Student: A cysteine sits in an acidic loop of this target, a bacterial flavin reductase-like domain protein. How does a minibinder approach it?
Target: MRTDSGATAFLDKVTPDVFKTAFRNHPAGVAVITADACEGPVAFTATSVCSINVDPPLLAFSISDQSSSAPVIRRAETFVVHLLGAEQYDLAVLCATSGVDRFADASSWDRLPTGEPFYRSAQAWIRGRLNHRIGTKGAHILIIEALDARIASPNVSSETLPLVYHDRTWHHLTEASRISR
Starting binder: GKPSLPELIYRVVRAYKKEFPGAIKSNEKSSLALYLGRDEIPEGLSDEEIMAFLRKKLEEYLAEEAQ

Structure prediction before any mutation:
């Protein structure tokens, strides 16, 4: 019956390619998540971080089982979620790059007094502990209760411009992108 | 550069956990790290001397927890 296999005229079965295409034009904020299960630090770039609740303060993120960080992320009890601005673009790229040591530059990171690794260049981050872990085929979702935070300075607005992932590339919001009346 | 105090604490805890599996539970690591970093460290100590001091403090903490 169908004579057109394209997505423009008919419903398509959701394949991996169709699913990726559907999300390609949906913009996402960018985070870097770090942890250490007493086995050495791991870090990965995430575009899945969302706020779930304010009180209690809960956030969520997902991680693919294919990520090199996934084994440690599944075993760790605490995490640092770095909420990135445009000035942390290089950090986002580093923690999304396979096969590199994301902690090779000892000056780029340190440990919090509670032991978690964190990147010094991030101006905003949330430290939290595992609340729930939800396994699916191929991925896990972690719900994190926020415990401590570093908040970006409000009077350094150009350095805190949001980093955005959209259409397979990196963007930042500027005053020109503001929608105002 | 020179390791921070939190990094030296991490190394002590990790080494202890390797030597004595199960002695430190996963949910205790944050509170243990804060405890070990609570007191001032005398100035002039090498990293090795600081870690030895922290190791002794860790052992005392765990001995008290066993009571």
């Amino acid at each position: 019956m169908r004579t057109d296999s394209g997505a423009t005229a008919f419903l398509d079965k959701v394949t991996p390619d169709v699913f990726k295409t559907a999300f390609r034009n949906h913009p996402a904020g960018v985070a870097v998540i770090t942890a250490d299960a007493c086995e050495g630090p791991v870090a990965f770039t995430a575009t899945s971080v969302c706020s779930i609740n304010v009180d209690p303060p809960l956030l969520a993120f997902s991680i693919s089982d294919q990520s090199s960080s996934a084994p440690v992320i599944r075993r760790a009890e605490t995490f640092v979620v770095h909420l990135l601005g445009a000035e942390q673009y290089d950090l986002a790229v580093l923690c999304a790059t396979s096969g590199v040591d994301r902690f090779a530059d000892a000056s780029s990171w340190d440990r919090l007094p509670t032991g978690e690794p964190f990147y010094r260049s991030a101006q905003a981050w949330i430290r939290g502990r595992l609340n729930h872990r939800i396994g699916t085929k191929g991925a896990h979702i972690l719900i994190i209760e926020a415990l401590d935070a570093r908040i970006a300075s409000p009077n350094v607005s150009s350095e805190t411009l949001p980093l955005v992932y959209h259409d397979r590339t990196w963007h930042h919001l500027t005053e020109a992108s503001r929608i105002s009346r | 550069g020179k390791p921070s105090l939190p990094e030296l604490i991490y190394r002590v805890v990790r080494a202890y956990k390797k030597e004595f599996p199960g002695a430190i539970k996963s949910n205790e690591k944050s509170s243990l790290a804060l405890y070990l970093g609570r007191d001032e460290i005398p100035e002039g100590l090498s990293d090795e001397e600081i870690m030895a001091f922290l190791r002794k403090k860790l052992e005392e903490y765990l001995a008290e927890e066993a009571q």

Tutor: Two binder helices face that cysteine, C38, and the target's stretch from D110 to T114. Every structure and binding outcome here comes from a model, not a measurement. Substitutions are always in the binder, and each mutant is compared with the reference, the best design so far.

Student: Take P6E, Y10Q and A33S together. P6 rests against target R111, L112 and P113, and A33 against T114. Y10 hydrogen-bonds to D36 and the G40 backbone while touching C38 and R111.

Tutor: The predicted effect is strongly negative. The model cannot place this binder reliably, and no single substitution can be blamed.

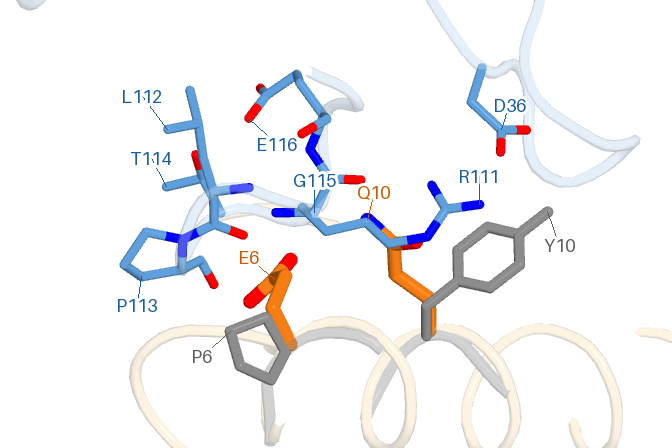
Y10Q and P6E, overlaid on the earlier pose near target D36, R111 and P113, with old side chains gray, new ones orange and target residues blue. Here and below, any dashes link polar atoms that lie close in one sampled model; some don't hold up in repeat predictions, and the text doesn't count them.

Student: What about Y10A with R14W? Besides the tyrosine, this changes an arginine that touches target C38 and E39 and hydrogen-bonds to the C38 backbone.

Tutor: That mutant is far less likely to bind, by the model. No dependable pose emerges, perhaps because neighboring contacts with the cysteine loop go together.

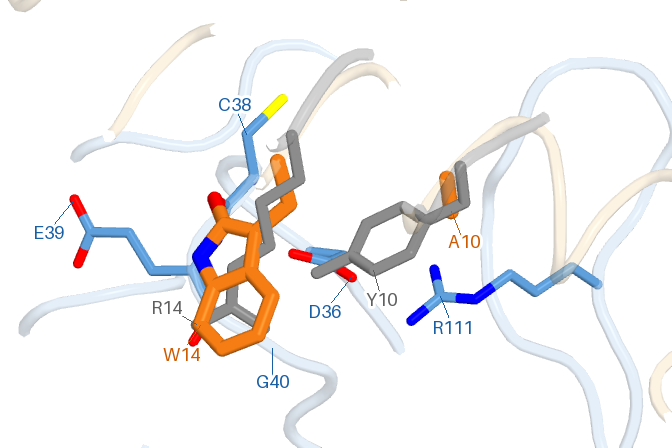
Y10A and R14W beside target D36, C38, E39, G40 and R111.

Student: And S30E, where the serine in helix 2 touches target T114?

Tutor: It is predicted to improve binding and becomes the reference. Glutamate keeps the T114 contact and forms a salt bridge with target R127, which apparently outweighs having negative E116 nearby.

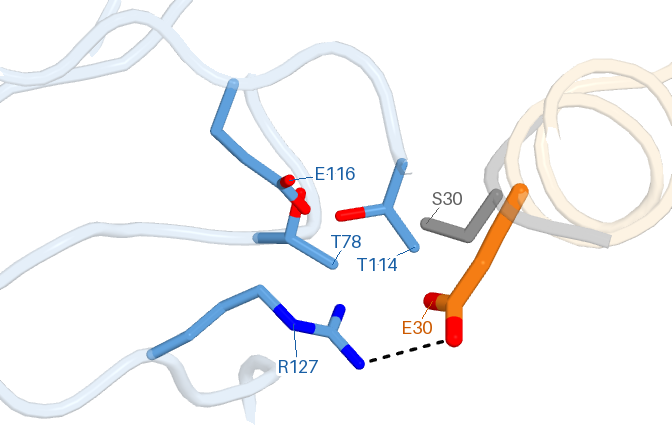
S30E with target T78, T114, E116 and R127.

Student: Next come E7M and S31H. E7 forms a salt bridge with target R111, while S31 has no lasting partner.

Tutor: The pair is computed to be unfavorable. Methionine lies against target W109, D110 and R111, and histidine finds no stable contact. The new packing may not repay the lost charge pair.

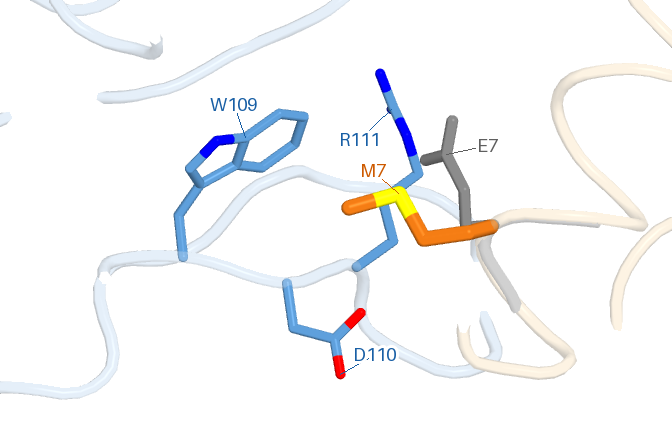
E7M beside target W109, D110 and R111.

Student: Suppose E7M and S31H come with A63E, at a helix 3 position that makes no regular target contact.

Tutor: This too is predicted to weaken binding. M7 makes the same contacts, while neither H31 nor E63 engages the target, so the added glutamate offers no rescue.

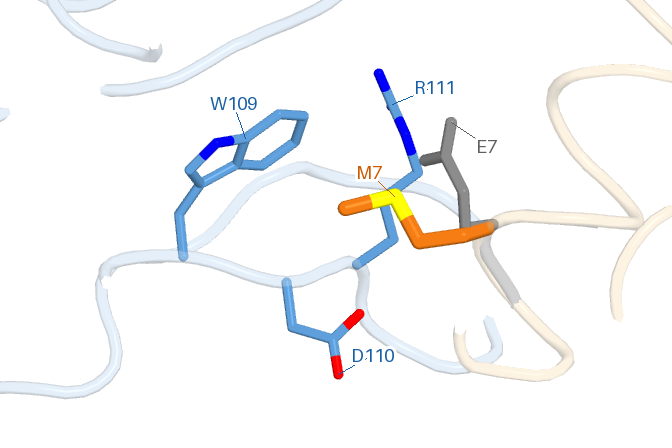
E7M in the mutant carrying A63E, with target W109, D110 and R111.

Student: And E7M and S31H with G37L? That helix 2 glycine also lacks a steady partner.

Tutor: The predicted effect is positive, and all three enter the reference. The binder shifts: H31 meets target T114 and G115, N27 reaches C38, and E28 takes over the T114 contact and R127 salt bridge from E30. P6 leaves P113. G37L makes the difference, since the pair alone fares worse. Yet L37 has no consistent target contact, so it may act through the binder's own shape.

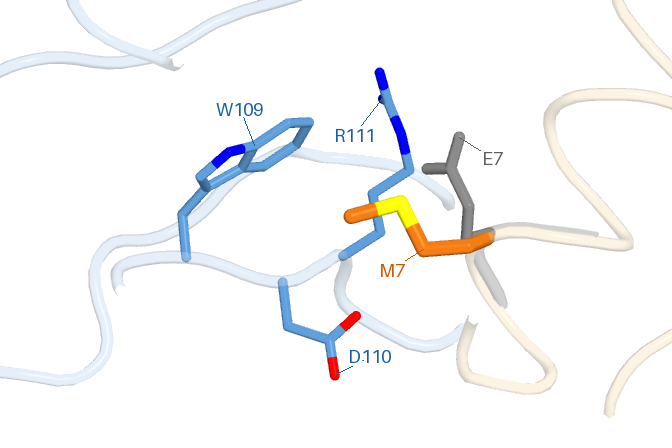
E7M in the mutant carrying G37L, with target W109, D110 and R111.

Student: How about R14M with K25Y? R14 now lies against target C38 and E39, hydrogen-bonding to the E39 backbone, and K25 only grazes E77.

Tutor: They are predicted to impair binding severely. The pose moves, M14 holds no target contact, Y25 just brushes A149, and Y10 loses C38. Methionine cannot supply arginine's side-chain hydrogen bond, though K25Y may share the blame.

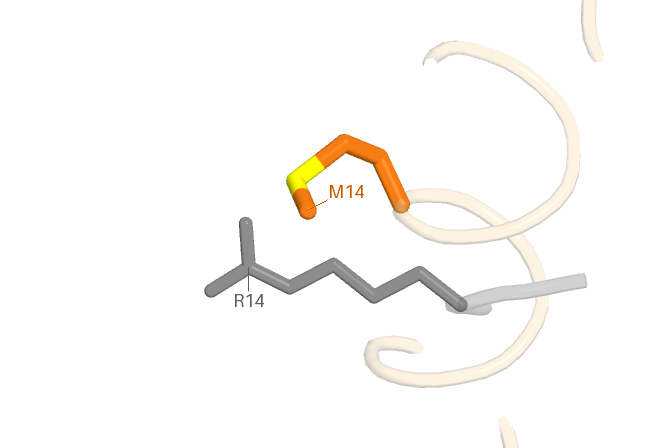
R14M, with the old binder overlaid on the new pose and no target residue close enough to draw.

Student: What does Y35L do? This helix 2 tyrosine leans on target P113.

Tutor: It is computed to be highly unfavorable. Leucine still touches P113, so the contacts alone don't explain it. Aromatic rings often stack well against proline, which may be what leucine lacks.

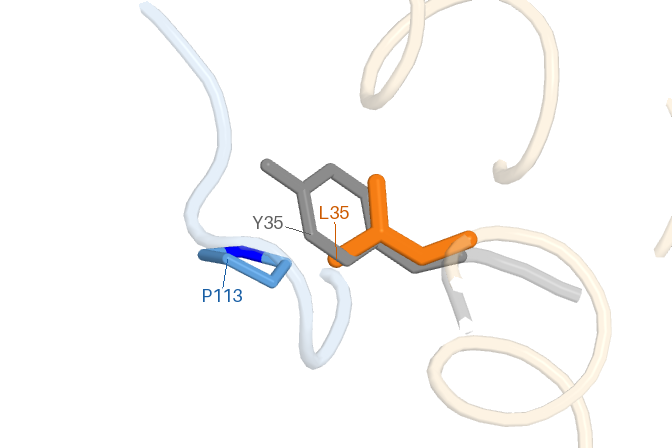
Y35L next to target P113.

Student: Consider R14N alone, replacing the arginine that contacts target C38 and E39.

Tutor: By the model, this mutant is less likely to bind. Asparagine scarcely reaches C38, the E39 hydrogen bond disappears, and binder Y10 and N27 both lose C38. Polarity without arginine's length seems insufficient.

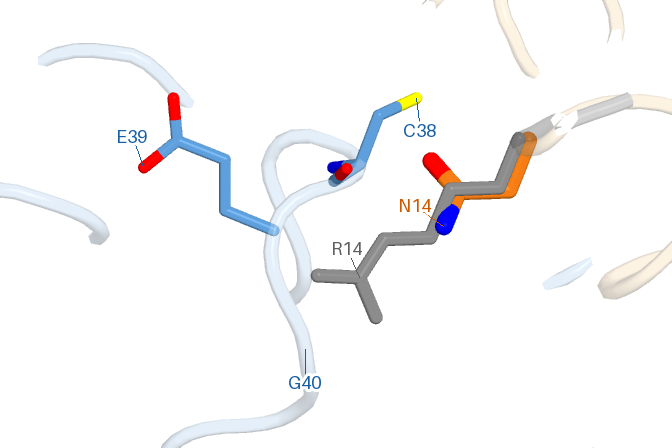
R14N with target C38, E39 and G40.

Student: And Y10I alone, where tyrosine hydrogen-bonds to target D36 and G40 and touches C38 and R111?

Tutor: Binding is predicted to weaken sharply. Isoleucine retains only R111. Binder R14 loses its packing against E39 and sits near positive R111, and a new hydrogen bond from binder S26 to E77 doesn't compensate. The tyrosine's reach and hydroxyl both probably matter.

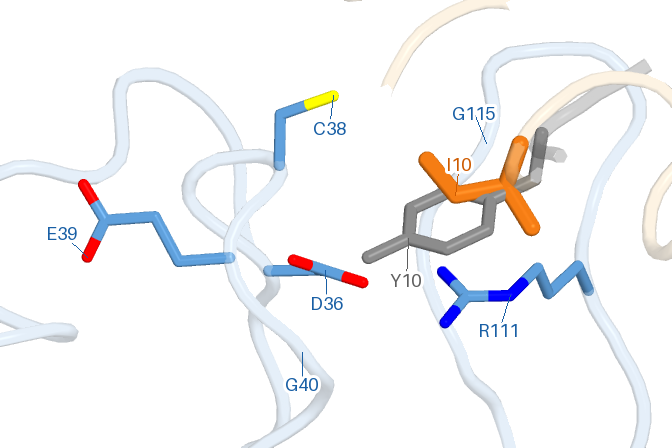
Y10I among target D36, C38, G40 and R111.

Student: Then M7T with V13A? M7 covers target W109, D110 and R111, while V13 skims C38.

Tutor: The predicted effect is about neutral, so the reference stays. T7 hydrogen-bonds to D110, and A13 still skims C38. Binder P6 regains P113, and K17 bonds to the target's A37 backbone. These gains may balance the lost methionine packing.

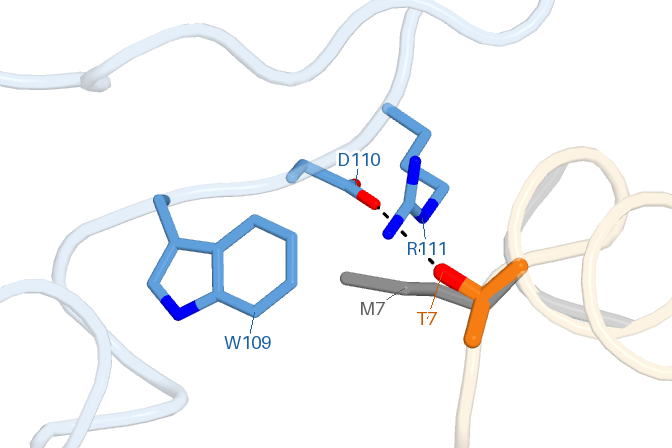
M7T beside target W109, D110 and R111.

Student: What of Y10A, V13I and Y35L? The old residues are the tyrosine bonded to target D36 and G40, the valine at the edge of C38, and the tyrosine on P113.

Tutor: The combination is computed to be very unfavorable, with no trustworthy placement. That fits the cost of replacing either tyrosine alone, and leaves V13I's effect unknown.

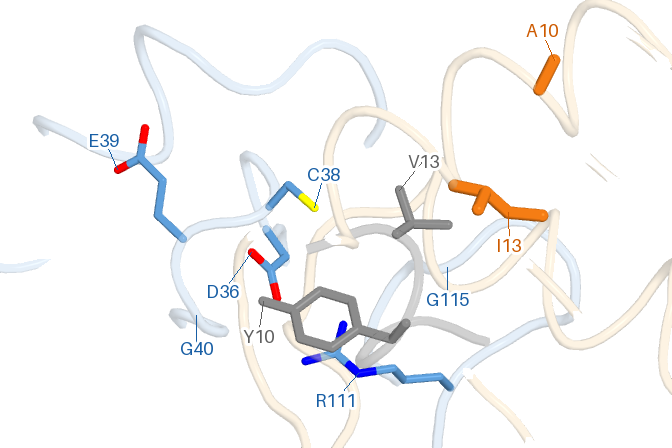
Y10A and V13I, overlaid on the earlier pose near target D36, C38, G40 and R111.

Student: Take Y10Q with E28D. Y10 has its bonds to target D36 and G40, and E28 touches T114 and pairs with R127.

Tutor: The model makes this mutant much less likely to bind and settles on no clear pose. Glutamine can hydrogen-bond but lacks the ring, and aspartate has less reach than glutamate. Either could contribute.

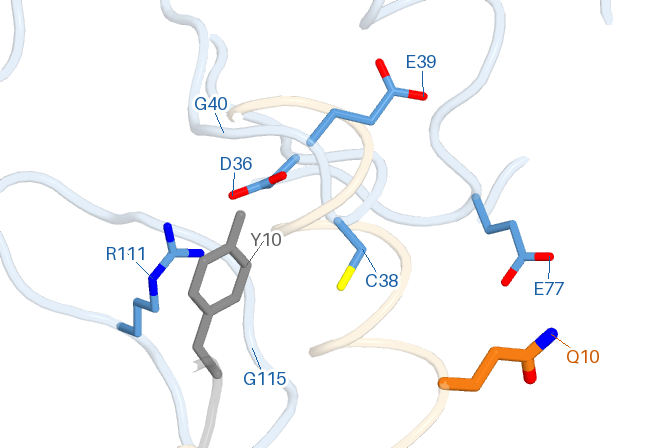
Y10Q, overlaid on the earlier pose near target D36, C38, G40 and R111.

Student: And S4D, at the loop serine that hydrogen-bonds to target D110?

Tutor: Its predicted effect is negative. Aspartate gains a salt bridge with target R120 but loses the hydrogen bond and sits against D110. Repulsion between the two acids probably outweighs the gain.

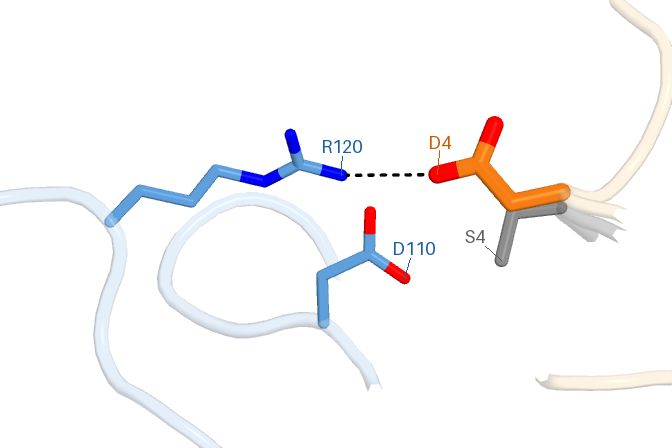
S4D with target D110 and R120.

Student: How do N27L and A63E fare? N27 touches target C38, and A63 has no steady contact.

Tutor: Together they are predicted to strengthen binding, and both join the reference. L27 spans target D36, C38 and G115. Binder K17 and H31 gain hydrogen bonds to the A37 and P113 backbones, respectively, although Y10 loses C38 and E28 nears E116. With E63 making no contact, leucine's broader packing is the likelier cause, but it isn't tested alone.

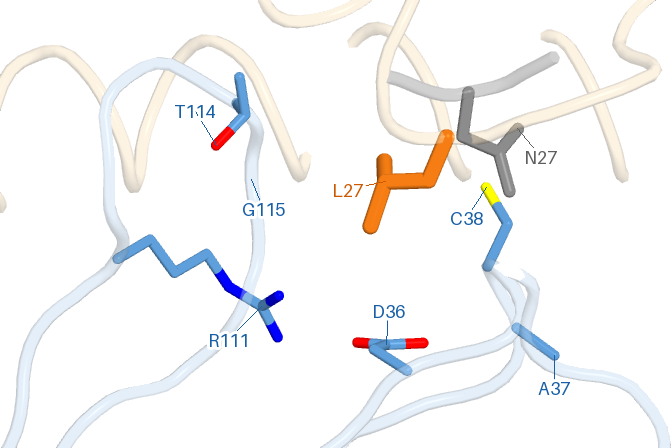
N27L among target D36, A37, C38 and G115.

Student: What about S46T and E64K, in a loop and helix 3? Neither old residue regularly meets the target.

Tutor: Predicted binding is essentially unchanged, and neither is kept. The new side chains also make no lasting contact, which probably explains it.

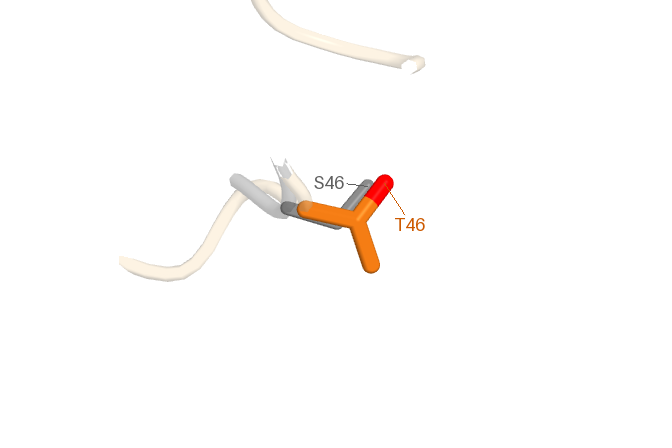
S46T, with no target residue near enough to draw.

Student: And M7R, R14F and E28P? M7 lies along target W109 to R111, and R14 holds C38 and E39. E28 now touches T78 and T114 and pairs with R127 and R129.

Tutor: These are predicted to impair binding greatly. The binder repositions: R7 pairs with target E77, F14 meets R111, and P28 has no stable partner. Binder K17 loses its bond to A37, while L27 and H31 lose interactions with G115. Lost salt bridges, or proline distorting helix 2, could contribute, but the causes can't be separated.

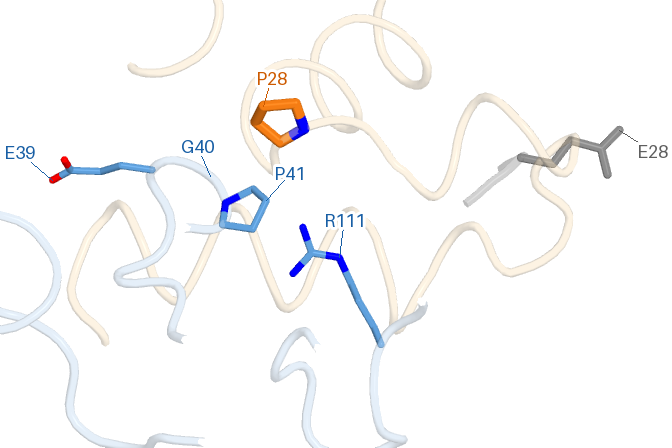
E28P, with the old binder overlaid on the new pose near target E39, G40, P41 and R111.

Student: Which design is best overall?

Tutor: The one carrying E7M, N27L, S30E, S31H, G37L and A63E. By the model, it is far more likely to bind than the start, and its interface is predicted with confidence.
Final binder: GKPSLPMLIYRVVRAYKKEFPGAIKSLEKEHLALYLLRDEIPEGLSDEEIMAFLRKKLEEYLEEEAQ

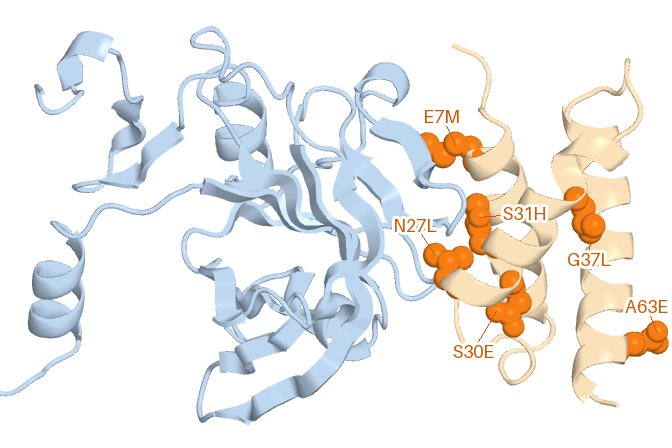
The final complex, with the target pale blue, the binder pale orange and side chains that differ from the start as orange spheres.

Student: So what does this target want from a binder?

Tutor: At the target's D36 to G40 loop, the predictions favor tyrosine at binder position 10 for packing and hydrogen bonds, and a long arginine at 14 to reach the backbone. L27 and K17 add contacts around C38.

Along target P113 to G115, they favor tyrosine at 35, accompanied by H31 and L32. Helix 2 should offer a glutamate to target R127, first from position 30 and, after the shift, from 28, which also reaches R129. Leucine at 37 appears to support that shifted pose indirectly.

Near target D110, they favor a neutral hydrogen-bonding serine at 4, while position 7 appears to accept methionine or threonine. They argue against placing an acid at 4, shortening R14, or trading Y10 or Y35 for an aliphatic side chain.